An arginine, held by both an aromatic ring and a backbone hydrogen bond from the antibody, marked this site on a GreA/GreB family elongation factor from Deinococci. All structures and binding effects described here were computed, and none was measured.

Target sequence: MSRAFVKEDGGGEDVVVTHRPPLPPGVPNLVTPTGLAALERERDEKSAALAGLRTAADDAEAQRRLAALEEELELLLERLASAELVASPADPREAGVGATVDIRYLDGPQAGRAARLVLVGVDEADPLEGKVAFTAPVAQALLGLRAGATATFLAGETPTEVRLERVDYGGAGA

Starting antibody Fv: VH: QVQLVQSGAEVAKPGTSVKLSCKASGYTFTTHAMQWVKQRPGQGLEWIGTILVPKGIIGYAQKFQGKATLTADKSSKTVYMHLSSLASEDSAVYYCAREDQEDGEKLAYWGQGTSVTVSS VL: DIVMTQSHLSMSTSLGDPVSITCKASQDIGDFLAWYQQKPGQSPRRLIYSASDRDIGVPDRFTGSGAGTDFTFTISSVQAEDLAVYYCQQTFDMYFTFGGGTKLEIK

That arginine was Arg104, met by light Phe96 and the backbone of light Thr91 on a surface of strands rich in charged side chains. Antibody residues are labelled heavy or light, and all others belong to the target. Numbering runs sequentially along each chain.

## Design 1

Owing to heavy L52I+I57L and light S50F+D93E, the predicted complex weakened. Heavy Ile52 lay against Leu106 instead of Ala111, while heavy Leu57 reached both. Light Phe50 met Arg166 and light Glu93 formed a salt bridge with Arg113, where contact had been marginal, but heavy His32 left Arg163. No single replacement could be blamed.

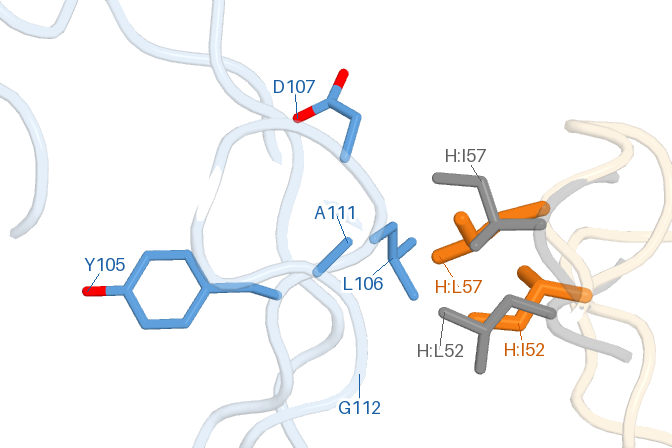
Heavy L52I+I57L near Leu106 and Ala111, with old side chains gray, new ones orange and target residues blue. Each close-up shows one of several predicted models, with close polar atoms joined by dashes; the text follows the consensus of the predictions, so the two can differ.

## Design 2

According to the structural model, heavy T31D+K55A+D103L and light Y49N greatly decreased binding. No reliable pose emerged. Heavy Lys55 had paired with Asp107 and Glu161, which alanine cannot do, so the lost charge may have contributed.

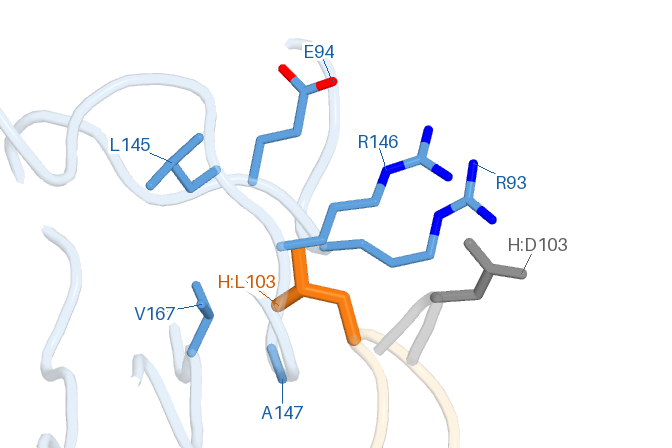
Heavy D103L near Arg93, Arg146 and Ala147, laid onto the earlier pose.

## Design 3

The heavy T31Y+A33Y+K55G+K106Y variant was predicted to bind far less strongly. It could not be placed with confidence. The salt bridges of heavy Lys55 were again removed, and a bulky ring at heavy position 31 may have fitted poorly where threonine had touched Thr150 and Arg163.

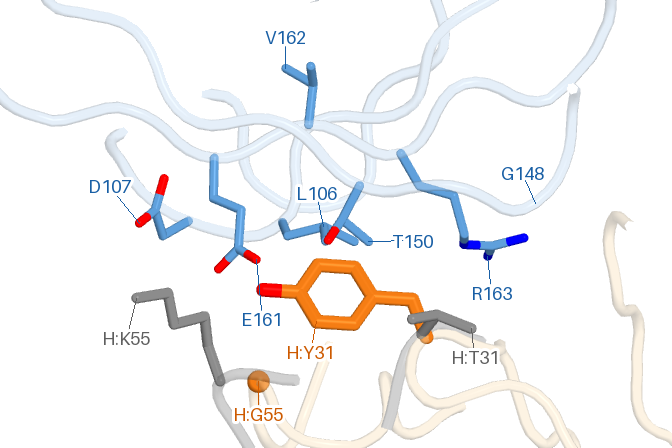
Heavy T31Y+K55G near Asp107, Thr150, Glu161 and Arg163, laid onto the earlier pose.

## Design 4

The computed effect of heavy L52G and light F32V+S50D+F92L on binding was strongly negative. Light Phe32 had covered Asp102, Ala114 and Ala115, light Phe92 had rested on Arg113, and heavy Leu52 on Ala111. Shrinking them together plausibly removed too much packing surface, though there was no dependable structure to confirm it.

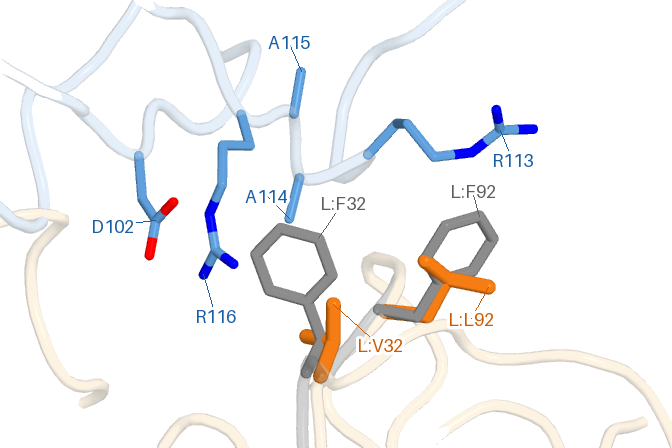
Light F32V+F92L near Asp102, Arg113 and Ala114, laid onto the earlier pose.

## Design 5

It seemed that heavy P54S+E102N+D103H and light D31F left predicted affinity about where it was. The heavy positions were peripheral before and after. Light Phe31 traded a salt bridge with Arg116 for packing against it, perhaps an even exchange. The starting antibody remained the best design so far.

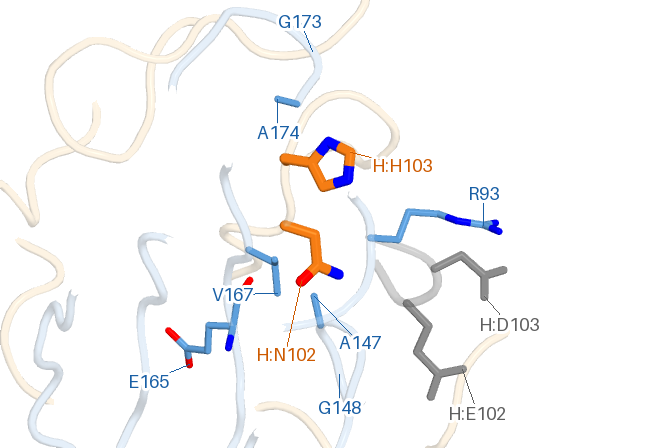
Heavy E102N+D103H near Arg93, Ala147 and Val167, with the old binder laid onto the new pose.

## Design 6

Owing to heavy P54R+E99A+D103E+G104V, the modelled complex weakened. From formerly loose positions, heavy Arg54 paired with Glu161, heavy Glu103 engaged the strand from Glu165 to Val167, and heavy Val104 touched Ala147. However, heavy Lys55 lost Glu161, heavy Ile57 left Ala111, and light Met94 lost its backbone hydrogen bond with Gly112. These losses may have outweighed the gains.

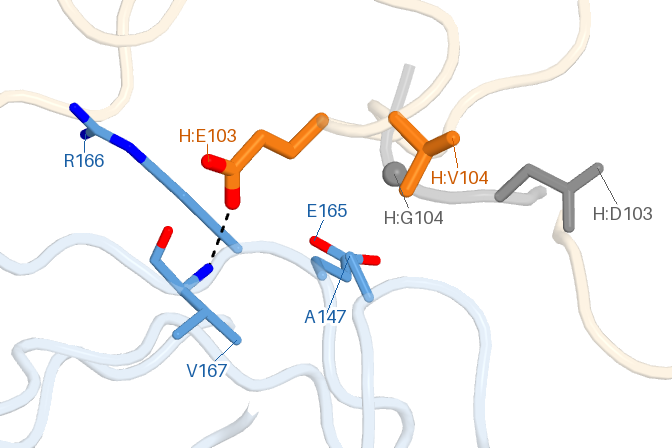
Heavy D103E+G104V near Ala147, Glu165 and Arg166, with the old binder laid onto the new pose.

## Design 7

According to the structural model, heavy E102I left binding essentially unaffected. Glutamate had only grazed Ala147 and Gly148, whereas isoleucine settled against them and Glu165. Heavy Asp103 also engaged Glu165 and Arg166, but heavy His32 left Arg163. The added contact brought no clear benefit, and the replacement was not kept.

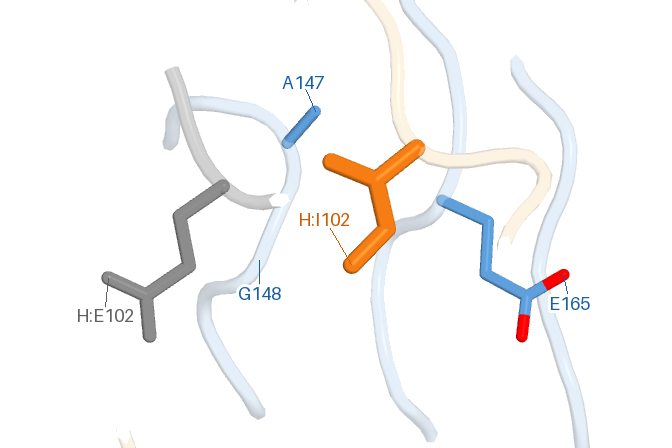
Heavy E102I near Ala147, Gly148 and Glu165, with the old binder laid onto the new pose.

## Design 8

The light S50D+F92I+D93R+F96N variant was expected to bind far less strongly. Its position on the target was uncertain. The rings that had rested on Arg113 and Arg104 were gone, and light Arg93 may have been repelled by those same arginines.

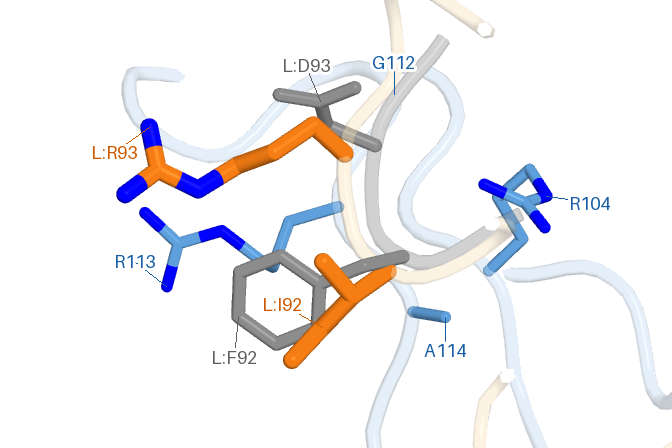
Light F92I+D93R near Arg104 and Arg113, laid onto the earlier pose.

## Design 9

The predicted effect of light M94F on binding was positive. Phenylalanine kept methionine's packing and backbone hydrogen bond with Gly112 and also reached Arg104 and Ala111. A broad, rigid ring probably covered this patch better than a flexible chain.

Elsewhere, heavy Leu52 moved from Ala111 to Arg163, heavy Gln101 bonded to the Val167 backbone, and light Phe32 reached Arg116, while heavy His32 and heavy Ile57 lost contacts. The gain may therefore have involved a wider adjustment. This became the best design so far.

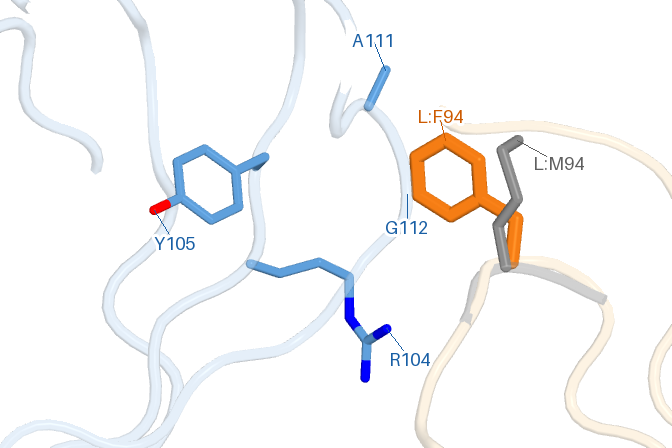
Light M94F near Arg104, Ala111 and Gly112.

## Design 10

It seemed that heavy Q101L+D103E+K106Y and light D31S left predicted affinity higher. Heavy Leu101 lay on Ala147 and Gly148, giving up glutamine's contacts with Arg166 and Val167. Heavy Tyr106 lost lysine's packing on Arg166, heavy Glu103 stayed marginal, and light Ser31 held Arg116 by a hydrogen bond instead of a salt bridge.

The unchanged heavy Glu99 and heavy Glu105 now formed salt bridges with Arg163. That pairing could explain the gain, although no replacement was isolated and light Phe94 lost touch with Arg104. The whole set was carried forward with light M94F.

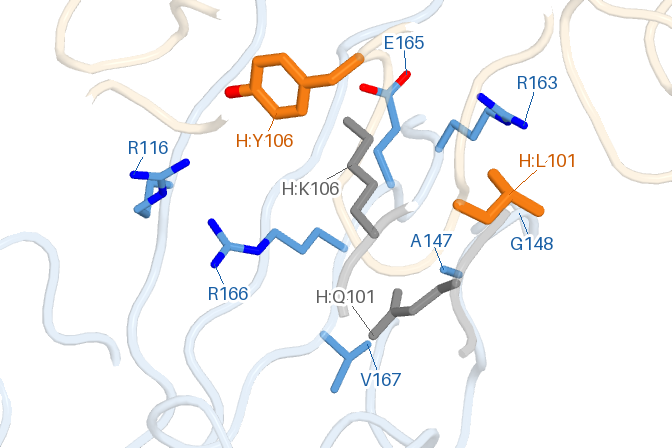
Heavy Q101L+K106Y near Arg116, Ala147, Gly148 and Arg166.

## Design 11

With light F92Y, the modelled complex stayed about as strong as before. Tyrosine preserved the packing on Arg113 and the backbone bonds to Arg104 and Ala114, and added a hydrogen bond to Arg113. That bond may have merely replaced one with water. Phenylalanine was retained.

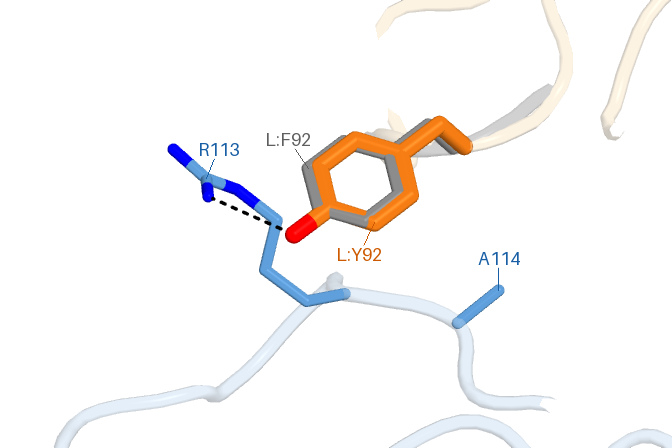
Light F92Y near Arg113 and Ala114.

## Design 12

According to the structural model, heavy T31K sharply decreased binding. The threonine backbone had hydrogen-bonded to Arg163, but lysine only brushed it, and heavy Glu105 lost its salt bridge there too. Charge repulsion may have contributed. Since aspartate and tyrosine here had also accompanied large losses, the position may simply suit a small, neutral residue.

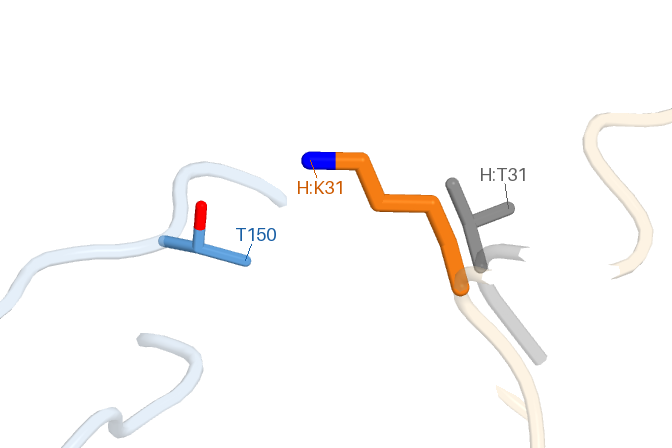
Heavy T31K near Thr150, with the old binder laid onto the new pose.

## Design 13

The variant with heavy L101Y and light F32D+F92E+D93S was predicted to bind far less strongly. No trustworthy pose was found. Acids replaced the rings covering Arg113 through Arg116, and light Asp32 would have faced Asp102. Nearby positive charges apparently could not make up for the lost packing, though heavy Tyr101 might also have crowded Ala147 and Gly148.

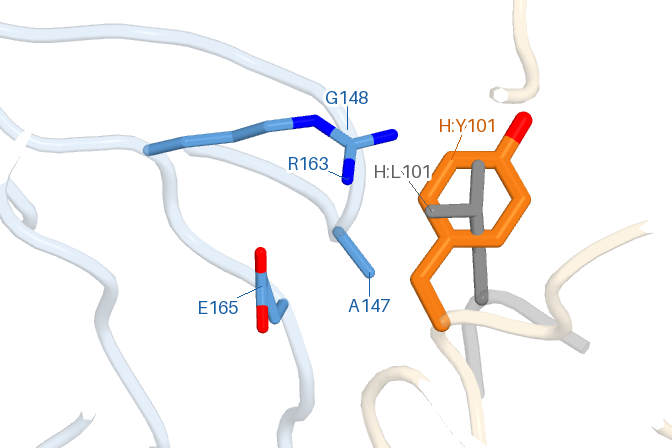
Heavy L101Y near Ala147 and Gly148, laid onto the earlier pose.

## Design 14

The computed effect of heavy G104D on binding was negative. Neither residue made much contact, yet heavy Glu105 next door lost its salt bridge with Arg163. Glycine may permit a loop shape that positions that glutamate. Valine here had also been part of a poorer design.

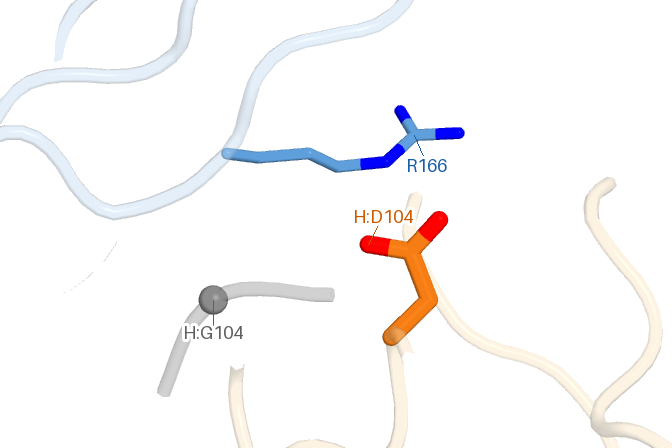
Heavy G104D near Arg166, with the old binder laid onto the new pose.

## Design 15

It seemed that heavy L101A+E105S and light F32Y+T91H left predicted affinity much lower. Light Tyr32 added hydrogen bonds to Asp102 and the target backbone, and light His91 kept the backbone bond to Arg104. However, heavy Ala101 left Ala147 and Gly148 for Arg163, which lost its salt bridges from heavy positions 99 and 105. That loss was a likely cause, though it was not isolated.

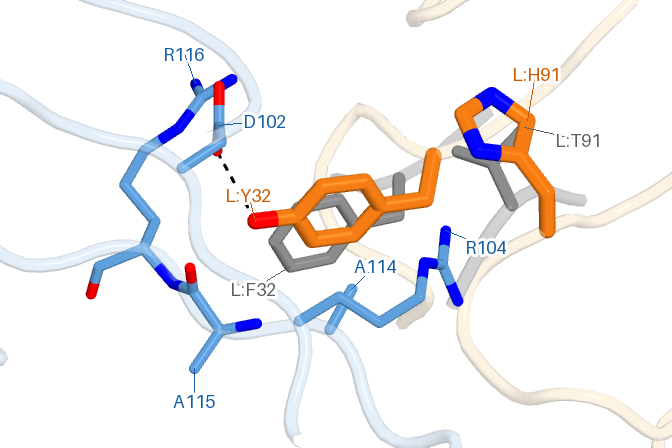
Light F32Y+T91H near Asp102, Arg104, Ala115 and Arg116.

## Design 16

Owing to light T91E, the predicted complex weakened. The backbone bond to Arg104 persisted, and light Phe94 regained contact with that arginine, so the contacts did not explain the result. Threonine was retained.

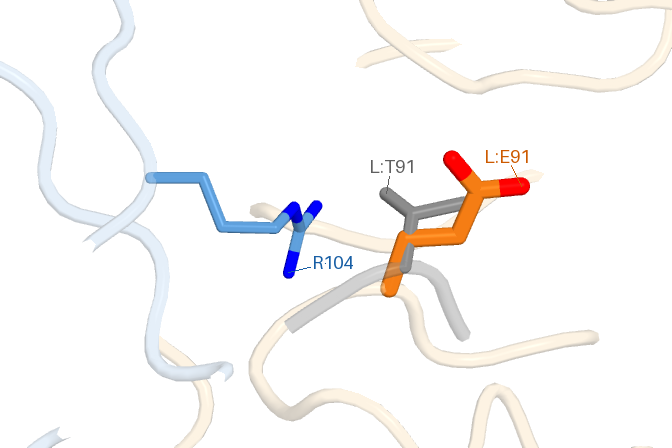
Light T91E near Arg104.

## The best design and what the target favored

Design 10 was best overall, carrying heavy Q101L+D103E+K106Y and light D31S+M94F. It was predicted to bind far better than the start, with moderate confidence in its interface.

Final sequence: VH: QVQLVQSGAEVAKPGTSVKLSCKASGYTFTTHAMQWVKQRPGQGLEWIGTILVPKGIIGYAQKFQGKATLTADKSSKTVYMHLSSLASEDSAVYYCAREDLEEGEYLAYWGQGTSVTVSS VL: DIVMTQSHLSMSTSLGDPVSITCKASQDIGSFLAWYQQKPGQSPRRLIYSASDRDIGVPDRFTGSGAGTDFTFTISSVQAEDLAVYYCQQTFDFYFTFGGGTKLEIK

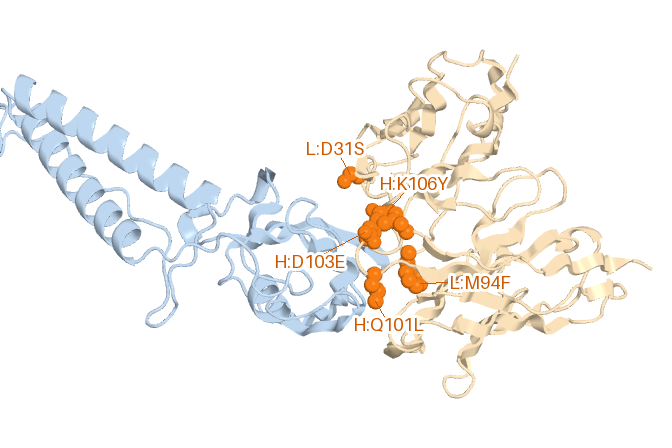
The final complex, with the target pale blue, the binder pale orange and changed side chains as orange spheres.

On the light chain, the predictions favored aromatic rings at positions 32, 92, 94 and 96, covering Arg104 and the stretch from Gly112 to Arg116, with backbone hydrogen bonds from positions 91, 92 and 94. The evidence was most direct for light Phe94, while light position 92 accepted phenylalanine or tyrosine. Light Ser31, light Ser50 and light Asp53 supplied polar partners for Arg116 or Arg166.

On the heavy chain, they favored surrounding the target's Arg163 with acids at positions 99 and 105, threonine at 31 and leucine at 52. Heavy Gly104 appeared to support that arrangement, while heavy Leu101 covered Ala147 and Gly148 and heavy Lys55 paired with Glu161.

The predictions disfavored lysine at heavy position 31 and acids at heavy 104 or light 91, so an arginine-rich site did not welcome negative charge everywhere. On the weaker evidence of combined replacements, they also argued against removing heavy Lys55 or heavy Glu105, or exchanging the light chain's rings for smaller or acidic side chains.